Mutational analysis of a nanobody designed against a high-potential iron-sulfur protein

Target, a high-potential iron-sulfur protein from Betaproteobacteria: MQTSRRQFMIVAASLASSAALLSKESQAAEMLSESDPTAQTLGYKENATKVDKAKFPKYQAGEACDNCSLYQGKAGAANGPCPIYAGKLVAAKGWCNAYVKKA

Starting nanobody (VHH), numbered sequentially along the chain: QVQLQESGGGLVQAGGSLRLSCAASGRIDSIFFMGWFRQAPGKEREFVAAIIYIIGELNYADSVKGRFTISRDNAKNTVYLQMNSLKPEDTAVYYCAAVMTDKSGRLELYWGQGTQVTVSS

Predicted complex (target, then binder):
Amino acid sequence: MQTSRRQFMIVAASLASSAALLSKESQAAEMLSESDPTAQTLGYKENATKVDKAKFPKYQAGEACDNCSLYQGKAGAANGPCPIYAGKLVAAKGWCNAYVKKA
Amino acid sequence: QVQLQESGGGLVQAGGSLRLSCAASGRIDSIFFMGWFRQAPGKEREFVAAIIYIIGELNYADSVKGRFTISRDNAKNTVYLQMNSLKPEDTAVYYCAAVMTDKSGRLELYWGQGTQVTVSS
């Protein structure tokens, strides 16, 4: 009966894999929540068409993060980093009151 | 109009420090955002650090947290970037950026001309 040697090696490999996964989780970009206090102050919505126009009358149809000068996402991506939110990911079709139209 | 002037760039050995300054001049209205971006050769311009004036927050990219410190002198409309523990991957042109309201209440983004930071190994 030699099962203990095989189980020991499987356990050791599993522990090493768990350590690697923890390291990768610390590097994952965080998605901005609409409930974030800064997001609420700036009226951030993941879908620009749901912006509260009464509170944010500056909003104009067609404005979105993917045509904002501060947005750092790649063309065609569903989301990308924004410096307003410390590099957290914002939805490409979202909007907030920090919107700056691209030149 | 508004002009942003960077200074303080240069060549430094890995582990060293530099302090960048950015002074805003011209017609200065309400500042919404003022801070730093950088662009390494062949890469997209990336966020480094900023002051979000409207909420009083200091924002840092993860890659610089604990090493870089942004500060301001409101009397001079100037922001500073103290860069410590510099690494070769910090080599880039550093751009000052400011977002301010225009006459219509819309935000405008202004850029400096950039200052080179080179970190040798």

All structures and outcomes below are computational predictions, and none has been tested experimentally.

The first mutant, F32I+F33M, is predicted to bind far more weakly than the starting design. In that design's CDR1, Phe32 rests against target Leu42 and Ala98, and Phe33 against target Pro83 and Ile84. With both rings removed, the nanobody can no longer be placed reliably. Hydrophobicity alone seems insufficient at one or both positions, and the starting design remains the incumbent.

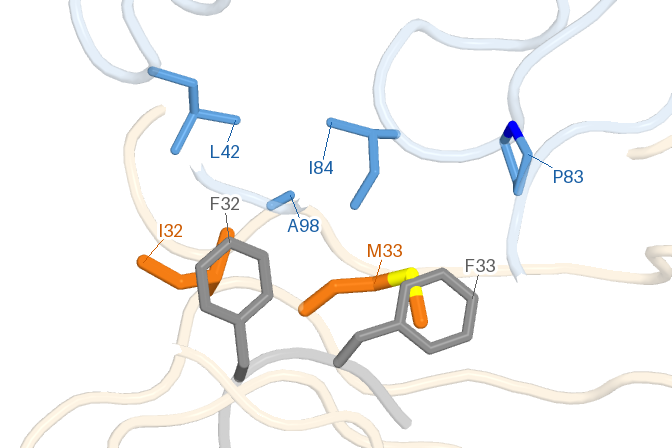
F32I+F33M near target Leu42, Pro83, Ile84 and Ala98, with old side chains in gray, new ones in orange and target residues in blue. In every panel, a dashed line is a polar contact in that particular model; the discussion ignores those that don't recur across predictions.

For F33I+L109F, the predicted consequence for complex formation is a large loss. Isoleucine replaces the ring that covers target Pro83 and Ile84, while a bulkier phenylalanine replaces the CDR3 leucine beside target Ser69. No dependable binding mode emerges. Loss of Phe33 is common to both mutants so far, which implicates it without clearing L109F.

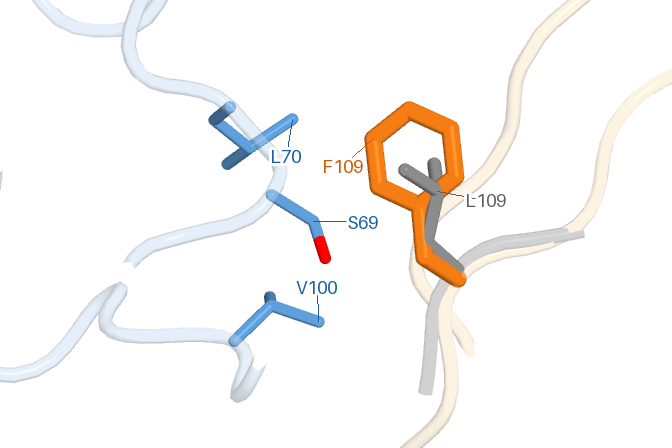
L109F, overlaid on the earlier design's pose, with target Ser69, Leu70 and Val100.

I31Y+L107N appears to improve modelled binding, and both mutations are carried forward. In CDR3, Leu107 offers only nonpolar contact with target Ala98 and Val100. Asn107 keeps the Val100 contact and hydrogen-bonds to the target backbone at Asn97, Ala98 and Tyr99, while binder Arg106 gains a bond to the backbone of target Lys58. A short amide, able to donate and accept hydrogen bonds, suits exposed main chain. Residue 31 has no persistent target contact in either form, so L107N is the likelier contributor, although it is not tested alone.

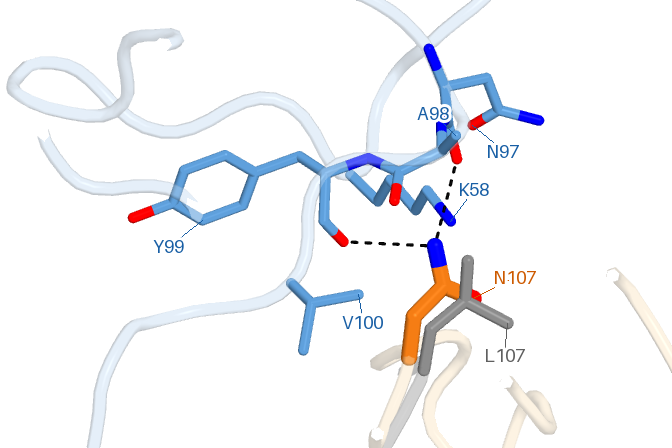
L107N with target Lys58 and the stretch from Asn97 to Val100.

Judged against the incumbent, M34R+G56D has a firmer predicted hold on the target and takes its place. Neither residue 34 in CDR1 nor residue 56 in CDR2 engages the target consistently, before or after mutation. The contacts do not explain the gain, though an indirect effect on loop conformation is possible.

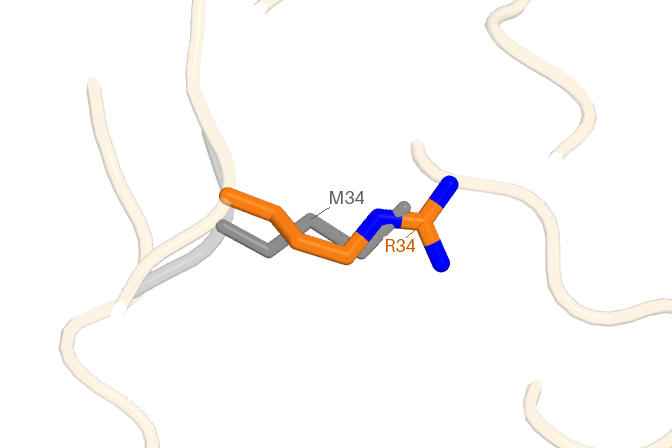
M34R, with no target residue near enough to be drawn.

N59V+G105S sharply decreases the computed affinity and is discarded. Asn59 in CDR2 hydrogen-bonds to the backbone of target Pro83 and Ile84, which valine cannot do, and only its contact with Ala86 survives. In CDR3, the main-chain bond from Gly105 to target Lys58 dwindles to a glancing contact with Ser105. Binder Asn107 picks up a bond to Lys58, but framework Phe37 leaves target Pro83 and binder Glu57 releases target Thr38. Polar anchors are thus lost in both loops, and either loss could matter.

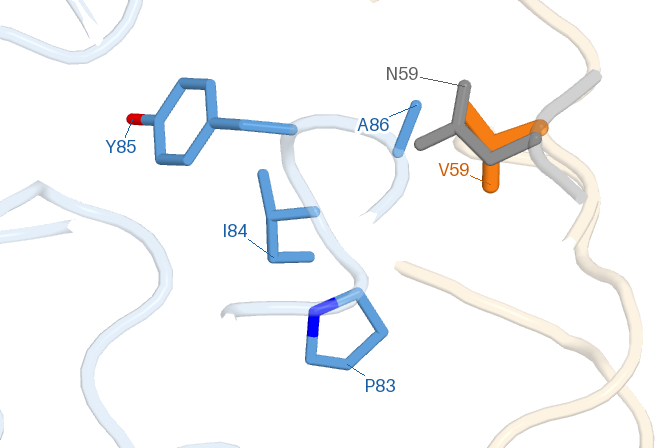
N59V with target Pro83, Ile84, Tyr85 and Ala86.

The expected effect of R106N+N107Y on affinity is strongly detrimental. Binder Arg106 lies along target Lys58, bonds to its backbone and forms a salt bridge with target Glu63, whereas the shorter, neutral asparagine only grazes Lys58. Tyr107 leans on target Ala98 without the backbone bonds of Asn107. Binder Phe32, Glu57 and Val99 also lose contact with target Asn97, Thr38 and Leu70, respectively, suggesting that the disturbance spreads across the interface.

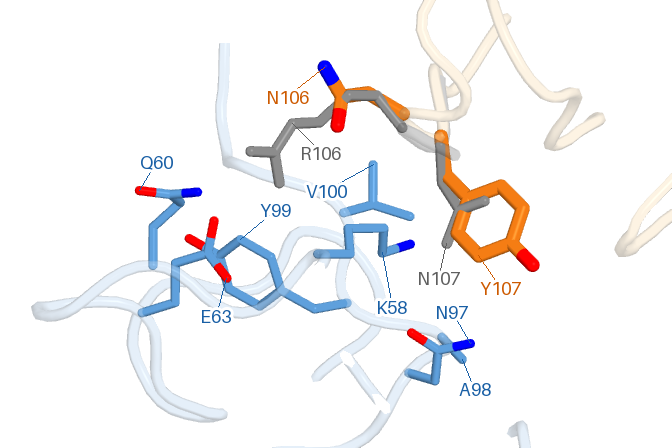
R106N+N107Y with target Lys58, Gln60, Glu63 and Asn97 to Val100.

Next, F33R+R106H is examined. Predicted binding is greatly diminished, and no credible complex is obtained. Arginine brings a charge to the nonpolar target Pro83 and Ile84, previously covered by Phe33, while histidine lacks the reach and dependable charge with which Arg106 meets target Glu63. Either change is a plausible cause.

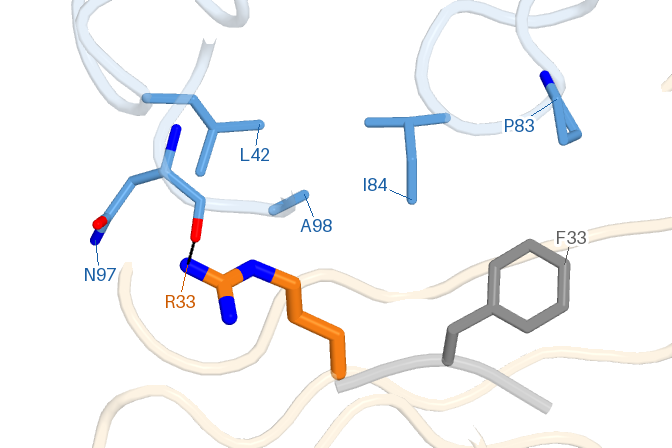
F33R with target Leu42, Pro83, Ile84, Asn97 and Ala98.

The consequence of F33W for complex formation is a predicted gain, and this mutant becomes the incumbent. Like phenylalanine, tryptophan sits against target Pro83 and Ile84, and its broader ring probably covers them more fully. Binder Phe47 now reaches target Ala86, and binder Leu109 meets target Ser69 and Leu70. In exchange, binder Ile52 largely withdraws from Ile84, and binder Asn59 loses its bond to the Pro83 backbone. The benefit belongs to this single mutation, though it may arise partly from the resettling of the interface.

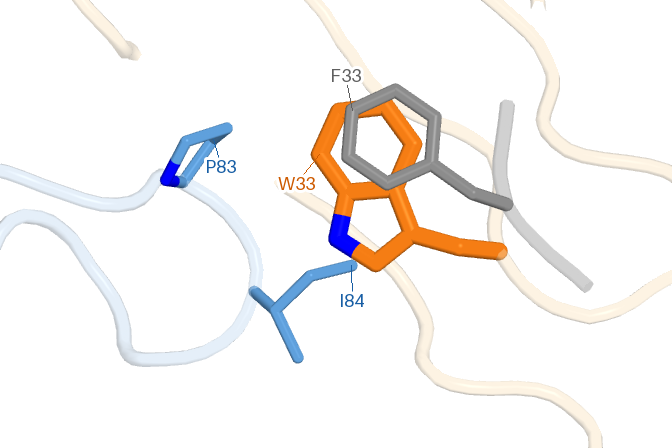
F33W with target Pro83 and Ile84.

W33E+I55E appears to impair modelled binding severely. Glu33 still touches target Ile84 but leaves Pro83, setting a carboxylate against a nonpolar patch. In CDR2, residue 55 trades its contact with target Thr38 for contact and a hydrogen bond with Thr41. Binder Ile52 returns to Ile84, while binder Ile54 parts from target Leu42. The new bond evidently does not compensate, and removal of the aromatic ring is the more likely cause.

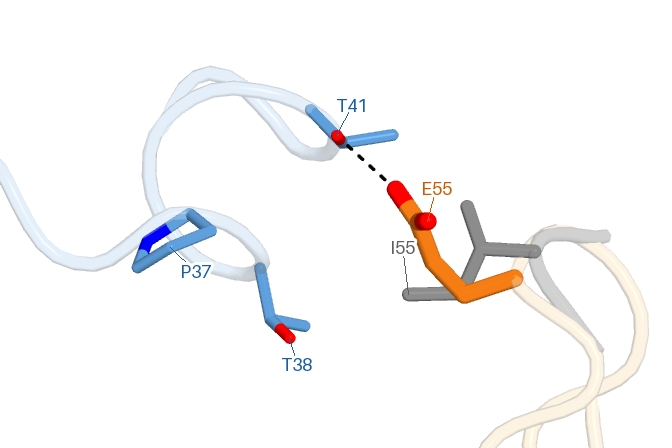
I55E with target Pro37, Thr38 and Thr41.

Relative to the incumbent, the predicted hold of E57T+G105Q is neither appreciably firmer nor looser, so the pair is not retained. Thr57 lacks the hydrogen bond from Glu57 to target Thr38, which suggests that this bond is dispensable. Gln105 preserves the main-chain bond to target Lys58, an interaction that needs no particular side chain. Glycine is therefore not essential here, which casts more suspicion on N59V in the earlier pair, although serine may behave differently from glutamine.

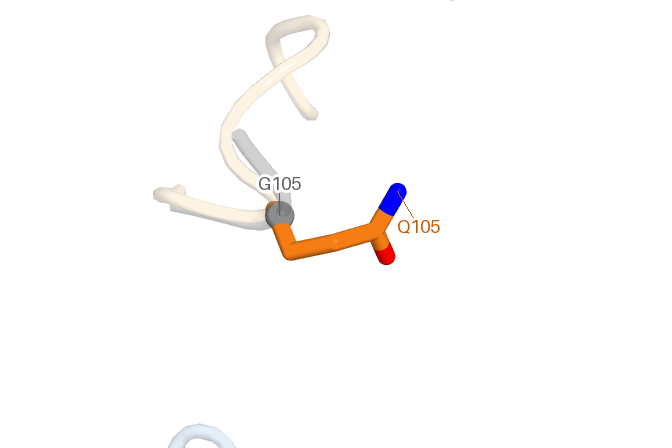
G105Q, with no target residue within drawing range.

The E108M change does not appreciably alter the computed affinity and is set aside. Both glutamate and methionine at this CDR3 position merely brush target Val100. The side chain seems too peripheral for its charge or hydrophobicity to matter.

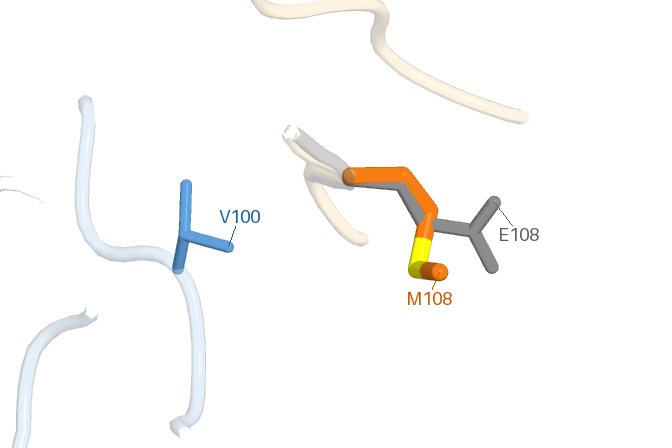
E108M with target Val100.

For L109P, the expected effect on affinity is highly detrimental. Leu109 extends to target Ser69 and Leu70, whereas proline leaves both and touches Val100 instead. Proline has less reach, lacks a backbone NH and restricts the main chain, so the cost may reflect both lost packing and an altered CDR3 conformation.

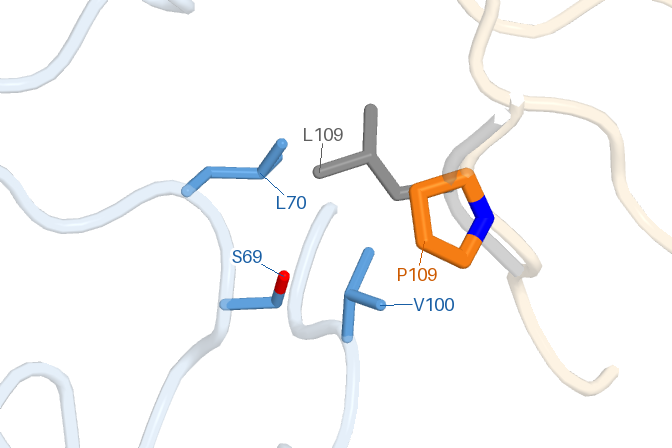
L109P with target Ser69, Leu70 and Val100.

Here F32W+L109I is examined, and predicted binding is much reduced. Phe32 fits among target Leu42, Asn97 and Ala98. The larger tryptophan keeps Ala98 but exchanges the others for Ile84, and binder Ile54 also loses Leu42. Ile109, like proline before it, moves from target Ser69 and Leu70 to Val100. Binder Asn107 gains contact with Ala98, to no evident benefit. Both substitutions conserve chemical character, so shape probably matters at one or both sites.

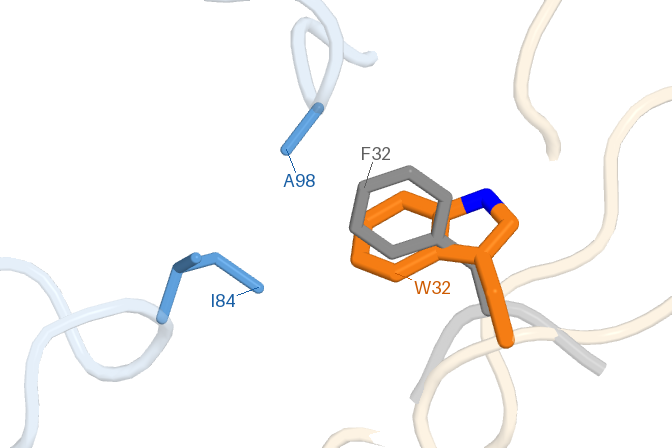
F32W with target Ile84 and Ala98, the old binder being superimposed on the new pose.

Y31L+M100V makes essentially no difference to predicted complex formation, and the incumbent stands. Binder residues 31 in CDR1 and 100 in CDR3 form no lasting target contact with either set of side chains. The dispensability of Tyr31 is consistent with Asn107 having supplied the earlier gain.

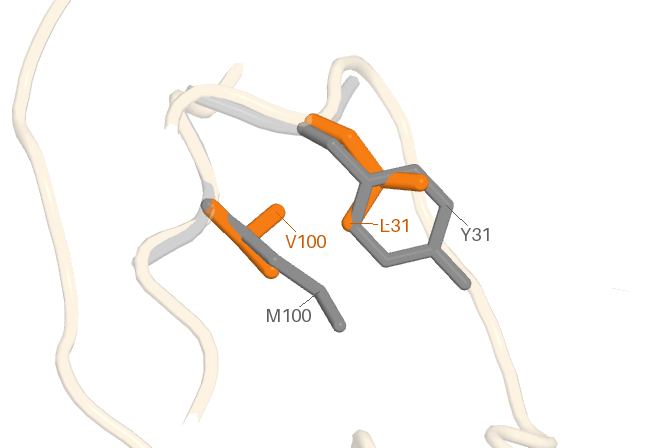
Y31L+M100V, with no target residue close enough to appear.

I55S+N107E appears to weaken modelled binding drastically, leaving no trustworthy placement on the target. Serine removes most of the nonpolar surface that Ile55 presents to target Thr38. Glutamate is longer than Asn107 and, when charged, cannot donate hydrogen bonds to the target backbone between Asn97 and Tyr99. The two effects cannot be separated.

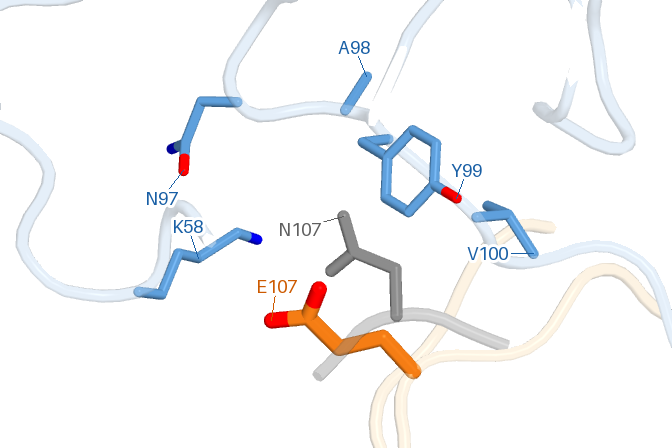
N107E, overlaid on the earlier design's pose, with target Lys58 and Asn97 to Val100.

Compared with the incumbent, N107Y alone has a far looser predicted hold. The ring lies against target Asn97 and Ala98, but the backbone hydrogen bonds disappear and the nanobody shifts on the target. Binder Phe32 loses target Asn97, Ile54 loses Leu42, and Leu109 loses Ser69. Tyrosine seems too bulky for the site, and this mutation could by itself account for the result of R106N+N107Y.

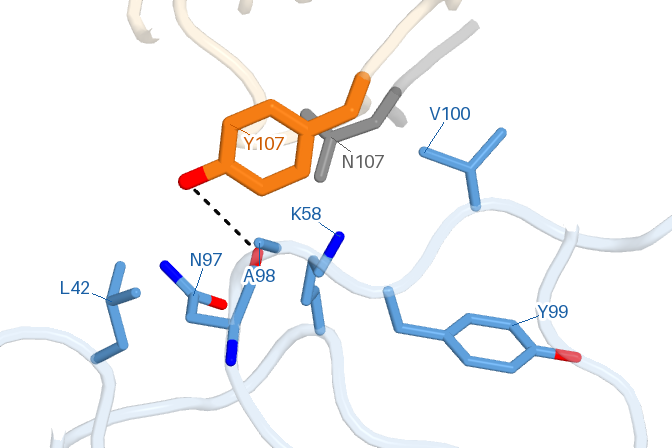
N107Y with target Leu42, Lys58 and Asn97 to Val100.

I52P decreases the computed affinity, though less severely than N107Y. Ile52 in CDR2 only skims target Thr38 and Ile84, and proline makes no sustained contact. Binder Glu57 also loses its bond to Thr38, but that loss is tolerated in E57T+G105Q. Since little direct contact is at stake, a change in the CDR2 backbone is a reasonable inference.

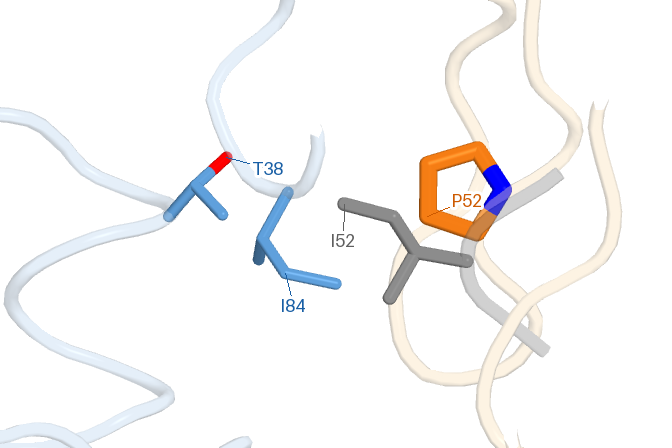
I52P with target Thr38 and Ile84.

The expected effect of N107D on affinity is markedly detrimental. Aspartate nearly matches asparagine in shape but has a charged oxygen in place of the amide NH2. It gives up the target backbone from Asn97 to Tyr99 and forms a salt bridge with target Lys58. Meanwhile, binder Gly105 loses its bond to Lys58 and binder Trp33 loses target Pro83. The ion pair appears to be a poor substitute for the amide's hydrogen bonds.

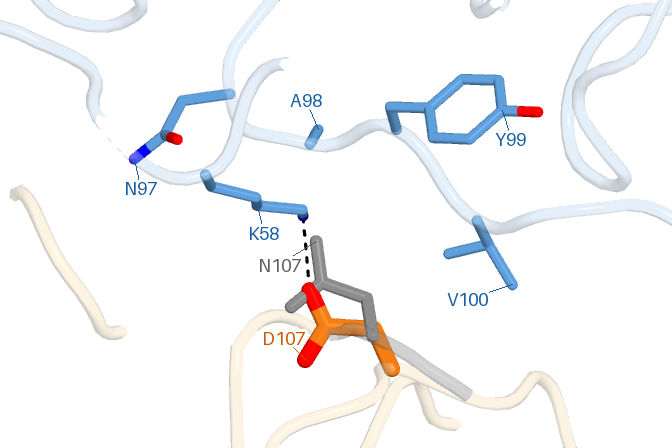
N107D with target Lys58 and Asn97 to Val100.

The best design overall is I31Y+F33W+M34R+G56D+L107N, which has a confidently modelled interface and is predicted to bind far better than the starting nanobody.

Its sequence is: QVQLQESGGGLVQAGGSLRLSCAASGRIDSYFWRGWFRQAPGKEREFVAAIIYIIDELNYADSVKGRFTISRDNAKNTVYLQMNSLKPEDTAVYYCAAVMTDKSGRNELYWGQGTQVTVSS

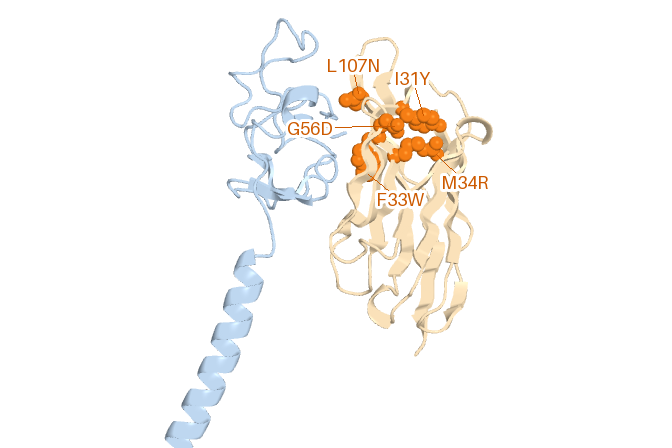
The whole final complex, with the target in pale blue, the binder in pale orange and the side chains that differ from the start as orange spheres.

Taken together, the predictions favor a binder that covers the target's nonpolar patches and hydrogen-bonds to its exposed backbone. Target Pro83 and Ile84 are best served by an aromatic residue at binder position 33, tryptophan more than phenylalanine, with framework Phe37 and Phe47 alongside. The target backbone from Asn97 to Tyr99 favors the small neutral amide of Asn107, and target Ser69 and Leu70 favor Leu109. Evidence from paired mutations also supports keeping Phe32 against target Leu42 and Ala98, Asn59 at the Ile84 backbone, Ile55 against Thr38, and the long, basic Arg106. Arg34 and Asp56 are favored as a pair, for reasons the contacts do not reveal.

The predictions disfavor tyrosine or an acidic residue at binder position 107, proline at 52 or 109 and, less conclusively, any nonaromatic residue at 33. Binder positions 31, 57, 100 and 108 appear tolerant of the substitutions tried, as does 105 when its main-chain bond to target Lys58 is preserved. A new salt bridge or hydrogen bond is not expected to help if it comes at the expense of the aromatic packing or the backbone bonds of Asn107.